The target is a DUF1344 domain-containing protein from Alphaproteobacteria. The site considered here consists mostly of β-strands, with some loop residues, and offers a mixture of nonpolar, polar and acidic side chains.

Target sequence: MKKLLATLAATGFLALSAQAAEVEGTVQSVDPAARMIVMEDGTAYTADGAVDLESLTVGSSVTLTVDDASGTVTAVDTGM

The binder is an antibody Fv, which starts as: VH: QVQLVQSGAEVKKPGSSVKVSCKASGGSSSINDTSWVRQAPGQGLEWMGRIIWRFGITNYAQKFQGRVTITADKSTSTAYMELSSLRSEDTAVYYCARYRFYPRARVVAIAYWGQGTLVTVSS VL: DIQMTQSPSSVSASVGDRVTITCRASQGISKKLAWYQQTPGKAPKLLIYAASNLQSGVPSRFSGSGSGTDFTLTISSLQPEDFATYYCQQTSGRVHTFGPGTKVDIK

Predicted complex (target, then binder):
Amino acid sequence: MKKLLATLAATGFLALSAQAAEVEGTVQSVDPAARMIVMEDGTAYTADGAVDLESLTVGSSVTLTVDDASGTVTAVDTGM
Amino acid sequence: QVQLVQSGAEVKKPGSSVKVSCKASGGSSSINDTSWVRQAPGQGLEWMGRIIWRFGITNYAQKFQGRVTITADKSTSTAYMELSSLRSEDTAVYYCARYRFYPRARVVAIAYWGQGTLVTVSS
Amino acid sequence: DIQMTQSPSSVSASVGDRVTITCRASQGISKKLAWYQQTPGKAPKLLIYAASNLQSGVPSRFSGSGSGTDFTLTISSLQPEDFATYYCQQTSGRVHTFGPGTKVDIK
């Protein structure tokens, strides 16, 4: 999910607090013990406890939902 | 805050190999992404490859695939680049380069460069 | 590997001039583009990351724009220390290709 809350919040009522951003890319490596996802572009993210890292496939195209405040991944969408 | 110090200049014969070291000192992050970039005299920058230290992941530019090997030794904070089957066209300054991750922009970019190592290949 | 081109290959300019350098990627790279400055005999220096973000310590006369395949570096008022070669670099995939460079010379 991209920054949809800014759009849904009709400009008059929703404070633009910490928002999630979407990051598209290809998974290069996953470290479930460290809860890390390494993307092919060299960026790396820590996933929160809700994300099932063991189901992620190296080489798959994903969209990561990243919490702007913490920088953690809160969701992974493989598009399948 | 990160300092990269490379090994000294080398003169090599065609067909041989060279191994350049790059020692990091000062502050560091838990995730390091080091690349090697060369520059032939009067020419542009040429990205050779990188290693992501935490995972030992290497990627090489197609031009160097099969001739370049990049490794890292976490205990000494040193990265290495080895280039084999040297030709005169490999005469260049070789830079080690450390990426910084910019979390809000969601990119990496090279924020730190070594001083460069001149490798001369001649008969 | 993603190919990068730059235009012009060189430009002659005077102190105070506005200089614009372009960079083009062979495929979409989003905003995963950096700009570097290199003076002769020195290692490159990062100017801009993510197409438009100014690196700390870089003067505000430098700016970047673009997304996708087409990118621009602008120097709004050229200073004596800005005579150098400028390189773009894409970091979208696992191979991080540089452009061929644009040399900015004194007129």

Binder residues are labelled heavy or light and are numbered sequentially along each chain, rather than by an antibody convention. Each trial is compared with the parent sequence, meaning the best design up to that point. All structures and binding effects come from computation, not measurement.

## Trial 1: Heavy 59 and 101

The double replacement heavy Asn59Ser/Phe101Tyr ranks worse than the starting design. It shortens a polar side chain in CDR-H2 and adds a hydroxyl to a ring in CDR-H3. Neither design can be placed reliably on the target, so contacts cannot explain the difference.

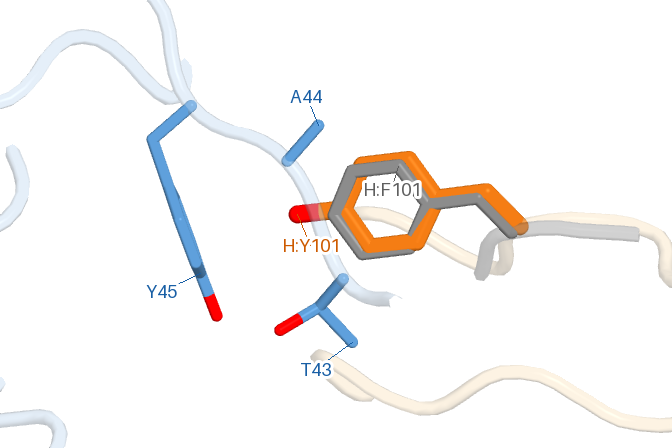
Heavy Phe101Tyr beside target Thr43, Ala44 and Tyr45, with the old side chain gray, the new one orange and target residues blue. Throughout, dashed lines are the polar contacts of just the one model drawn; the text counts only contacts that most of the models share.

## Trial 2: Heavy 55 and light 94

Combining heavy Phe55His with light Arg94Lys gives a predicted loss. Histidine is smaller and more polar than phenylalanine, while lysine preserves arginine's charge. The binding geometry remains uncertain, and the two effects cannot be separated.

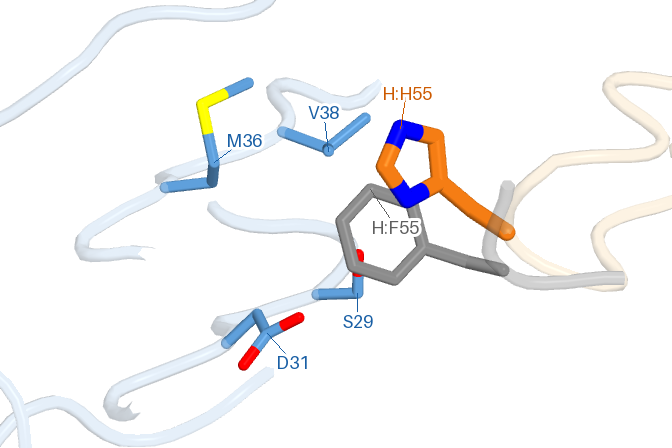
Heavy Phe55His with target Ser29, Asp31, Met36 and Val38.

## Trial 3: Heavy 59

With heavy Asn59Lys alone, the antibody is less likely to bind, by the model. A short neutral amide gives way to a long, positively charged side chain, but there is no dependable complex to show why this is disfavored.

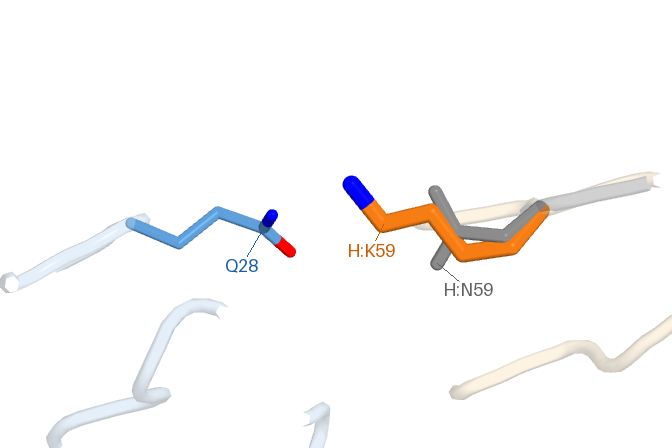
Heavy Asn59Lys near target Gln28, with the old binder superimposed on the new pose.

## Trial 4: Heavy 59 and 108

Heavy Asn59Gln/Val108Ile ranks worse. Each replacement adds one carbon while preserving the side chain's character, and again no clear binding mode emerges. The starting design remains the parent sequence.

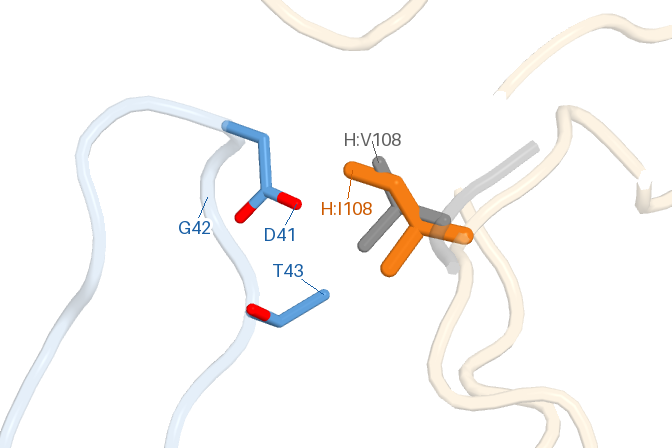
Heavy Val108Ile beside target Asp41, Gly42 and Thr43.

## Trial 5: Heavy 54 and 106

Heavy Arg54Tyr/Arg106Phe produces a predicted gain, and the antibody now takes up a well-defined position. In CDR-H2, heavy Tyr54 hydrogen-bonds to target Asp31 and rests against both that residue and Met36. In CDR-H3, heavy Phe106 lies on a hydrophobic patch formed by target Ala21, Val23, Tyr45 and Val66.

Aromatic rings can cover such surfaces without the cost of burying a charge, which probably explains the gain, although the share due to each replacement is unknown. Both enter the parent sequence.

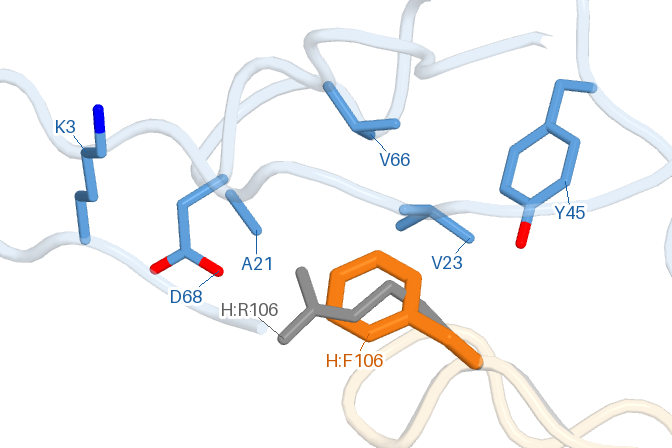
Heavy Arg106Phe among target Ala21, Val23, Tyr45, Val66 and Asp68.

## Trial 6: Heavy 57

The replacement heavy Ile57Pro ranks far worse. In the parent sequence, this CDR-H2 isoleucine leans against target Gln28; with proline, the complex is no longer well defined. Proline restricts the backbone and lacks an amide hydrogen, so it may both remove the local packing and distort the loop that carries heavy Tyr54.

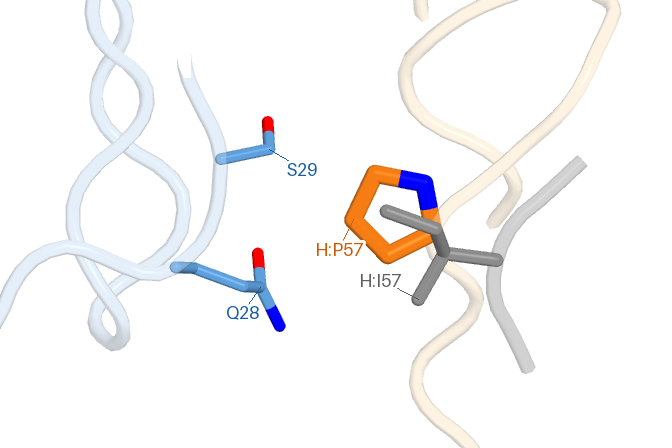
Heavy Ile57Pro next to target Gln28 and Ser29.

## Trial 7: Heavy 106

Heavy Phe106Tyr leaves the ranking essentially unchanged. Either ring meets target Ala21, Val23, Tyr45 and Val66, suggesting that the aromatic surface does the work and the hydroxyl is merely tolerated. The parent sequence keeps phenylalanine.

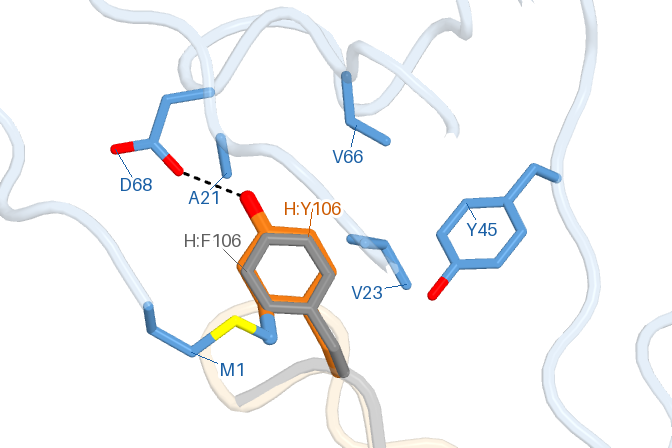
Heavy Phe106Tyr with target Ala21, Val23, Tyr45 and Val66.

## Trial 8: Heavy 50 and 107

Heavy Arg50Ser/Val107Arg brings a large predicted loss. Beforehand, heavy Arg50 in CDR-H2 hydrogen-bonds to target Gln28 and to the backbone of target Glu40, while heavy Val107 in CDR-H3 only grazes target Thr43. The variant has no reliable placement. Serine is probably too short to make those hydrogen bonds, though the bulky new arginine could also interfere.

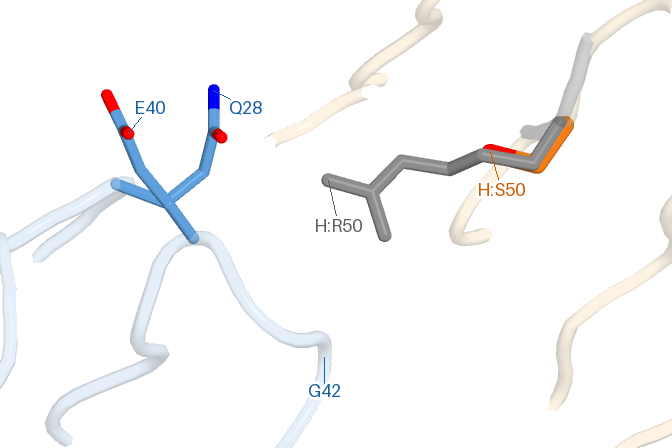
Heavy Arg50Ser, overlaid on the parent pose, with target Gln28, Glu40 and Gly42.

## Trial 9: Heavy 55 and 57

A design carrying heavy Phe55Ala/Ile57Asn is far less likely to bind, by the model. Heavy Phe55 ordinarily spreads across target Ser29, Val30, Asp31, Met36 and Val38, with heavy Ile57 against target Gln28. Alanine cannot cover the same area, and asparagine puts a polar group in place of a hydrocarbon. The combined loss of nonpolar surface may be why the model no longer settles on an arrangement.

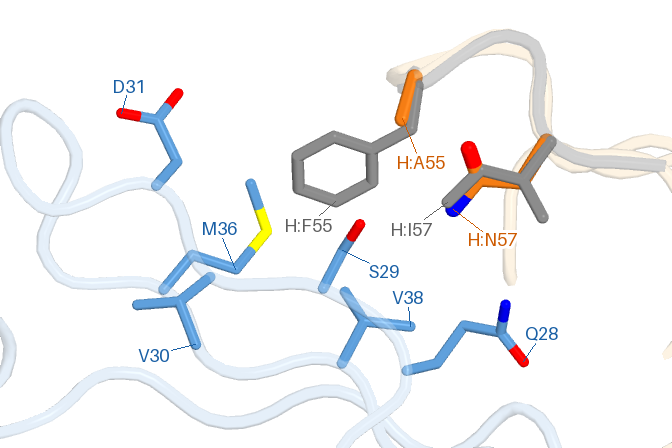
Heavy Phe55Ala/Ile57Asn, overlaid on the parent pose, with target Gln28 to Asp31, Met36 and Val38.

## Trial 10: Light 93

Light Gly93Val ranks far worse. The glycine, in CDR-L3, makes only glancing contact with target Glu40 and Asp41, yet replacing it leaves the antibody's position uncertain. Such faint contacts do not explain the result. The loop may need a backbone conformation that glycine adopts easily and β-branched valine does not.

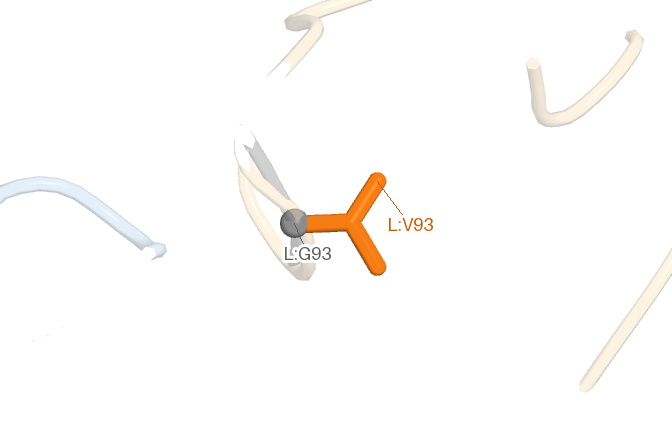
Light Gly93Val, overlaid on the parent pose, with no target residue near enough to draw.

## Trial 11: Heavy 103

Heavy Pro103Lys makes binding more likely, by the model, and is carried forward. Neither residue at this CDR-H3 position maintains contact with the target, but elsewhere heavy Ile31 gains packing against target Val38. The benefit therefore seems indirect, perhaps because removing proline lets the loop, and with it the interface, adjust.

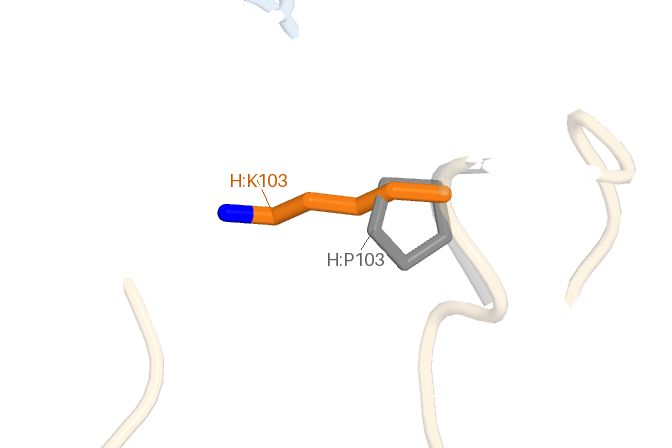
Heavy Pro103Lys, with no target residue close enough to appear.

## Trial 12: Heavy 108 and light 91

Pairing heavy Val108Ala with light Thr91Gly leads to a large predicted loss. Heavy Val108 sits against target Gly42 and Thr43, whereas the shorter alanine only brushes Thr43. Light position 91, in CDR-L3, has marginal contact with target Asp41 both before and after. Reduced packing is the visible change, but the new glycine may also loosen its loop.

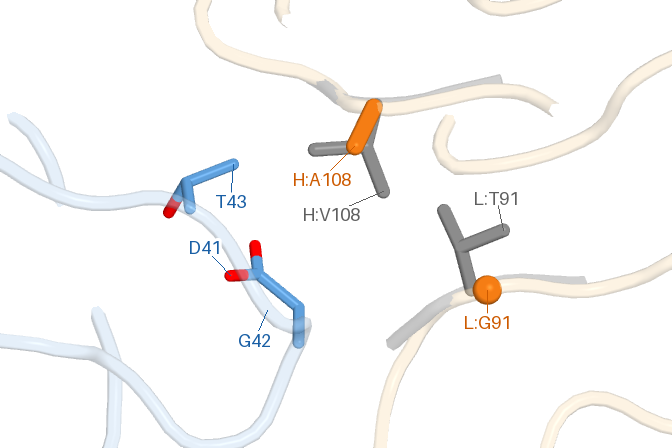
Heavy Val108Ala and light Thr91Gly with target Asp41, Gly42 and Thr43.

## Trial 13: Heavy 106 and light 55

Heavy Phe106Arg together with light Gln55Glu ranks far worse. The restored arginine forms a salt bridge with target Asp68 and still meets Val66, but gives up the rest of the target patch: Ala21, Val23 and Tyr45. In addition, heavy Ile31 leaves target Val38, and light Lys32 loses a hydrogen bond to the backbone of target Glu24.

Light position 55, in CDR-L2, has no lasting contact in either form. The likelier explanation is thus that a salt bridge cannot repay the lost hydrophobic packing, although the added negative charge may contribute.

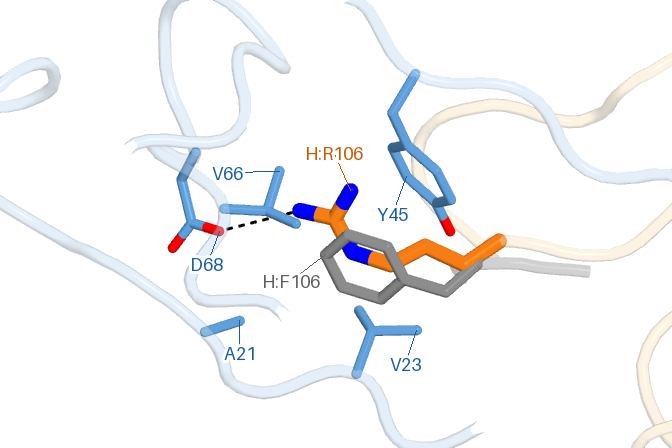
Heavy Phe106Arg among target Ala21, Val23, Tyr45, Val66 and Asp68.

## Trial 14: Heavy 33 and light 94

Heavy Asp33Leu with light Arg94Asn yields a predicted gain, and both join the parent sequence. In CDR-H1, heavy Asp33 has no persistent partner, whereas leucine fits against target Gly42. In CDR-L3, light Arg94 gives up its packing and salt bridge with target Glu40, and the asparagine merely skims target Gln28 and Glu40. Heavy Val108 also loses contact with target Gly42, while light Lys32 loses its hydrogen bond to the target Glu24 backbone and its packing against target Asp41.

The design thus ranks better despite shedding contacts. Plausibly, leucine covers the backbone left exposed at the target glycine while removing a negative charge near an acidic loop. Neither replacement is tested alone, so the gain belongs to the pair.

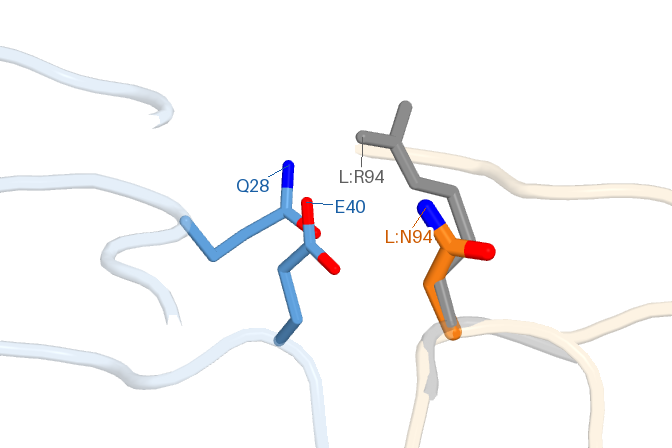
Light Arg94Asn beside target Gln28 and Glu40.

## Trial 15: Heavy 101 and 111

With heavy Phe101Asp/Ala111Asp, binding becomes far less likely, by the model. Heavy Phe101 lies along target Thr43, Ala44 and Tyr45, and aspartate sustains none of this packing. Heavy position 111 has no stable contact with either side chain. Losing the ring is a likely cause, possibly compounded by adding two carboxylates to CDR-H3 near an already acidic site.

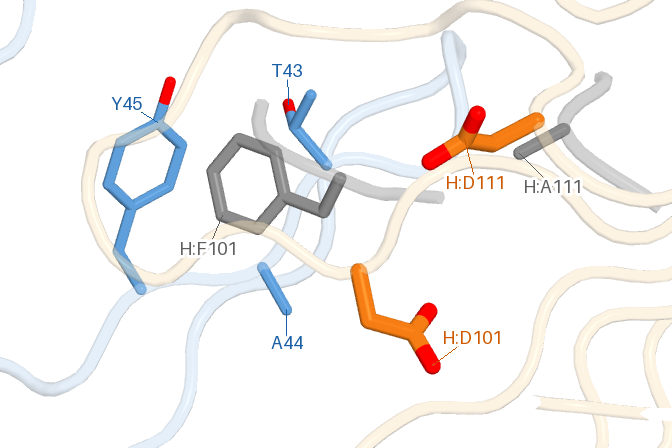
Heavy Phe101Asp/Ala111Asp with target Thr43, Ala44 and Tyr45.

## What the target wants from a binder

The best design is that of trial 14, which ranks far better than the start and has a confidently predicted interface. It carries heavy Asp33Leu/Arg54Tyr/Pro103Lys/Arg106Phe and light Arg94Asn.

Final sequence: VH: QVQLVQSGAEVKKPGSSVKVSCKASGGSSSINLTSWVRQAPGQGLEWMGRIIWYFGITNYAQKFQGRVTITADKSTSTAYMELSSLRSEDTAVYYCARYRFYKRAFVVAIAYWGQGTLVTVSS VL: DIQMTQSPSSVSASVGDRVTITCRASQGISKKLAWYQQTPGKAPKLLIYAASNLQSGVPSRFSGSGSGTDFTLTISSLQPEDFATYYCQQTSGNVHTFGPGTKVDIK

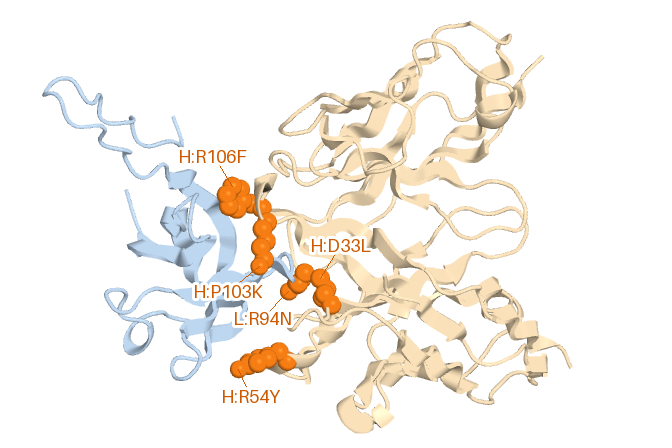
The final complex, with the target pale blue, the binder pale orange and side chains that differ from the start as orange spheres.

The predictions favor a heavy chain that lays aromatic rings across the target's strands. Heavy 106 takes phenylalanine or tyrosine against target Ala21, Val23, Tyr45 and Val66, and heavy Phe101 covers target Thr43 to Tyr45. Heavy Tyr54 and Phe55 cover the region around target Asp31 and Met36, with the tyrosine adding a hydrogen bond.

Aliphatic side chains complete the modelled packing: heavy Ile31 on target Met36 and Ala44, heavy Leu33 on target Gly42, heavy Ile57 on target Gln28, and heavy Val108 on target Thr43. Long basic side chains serve the acidic loop, where heavy Arg50 links target Gln28 to the Glu40 backbone and light Lys32 forms a salt bridge with target Asp41. The predictions also favor glycine over valine at light 93 and lysine over proline at heavy 103, probably for reasons of loop shape.

By the model, the changes to avoid are proline at heavy 57 and lysine at heavy 59. Paired replacements further argue against charged residues at heavy 101 or 106, and against smaller side chains at heavy 50, 55 or 108.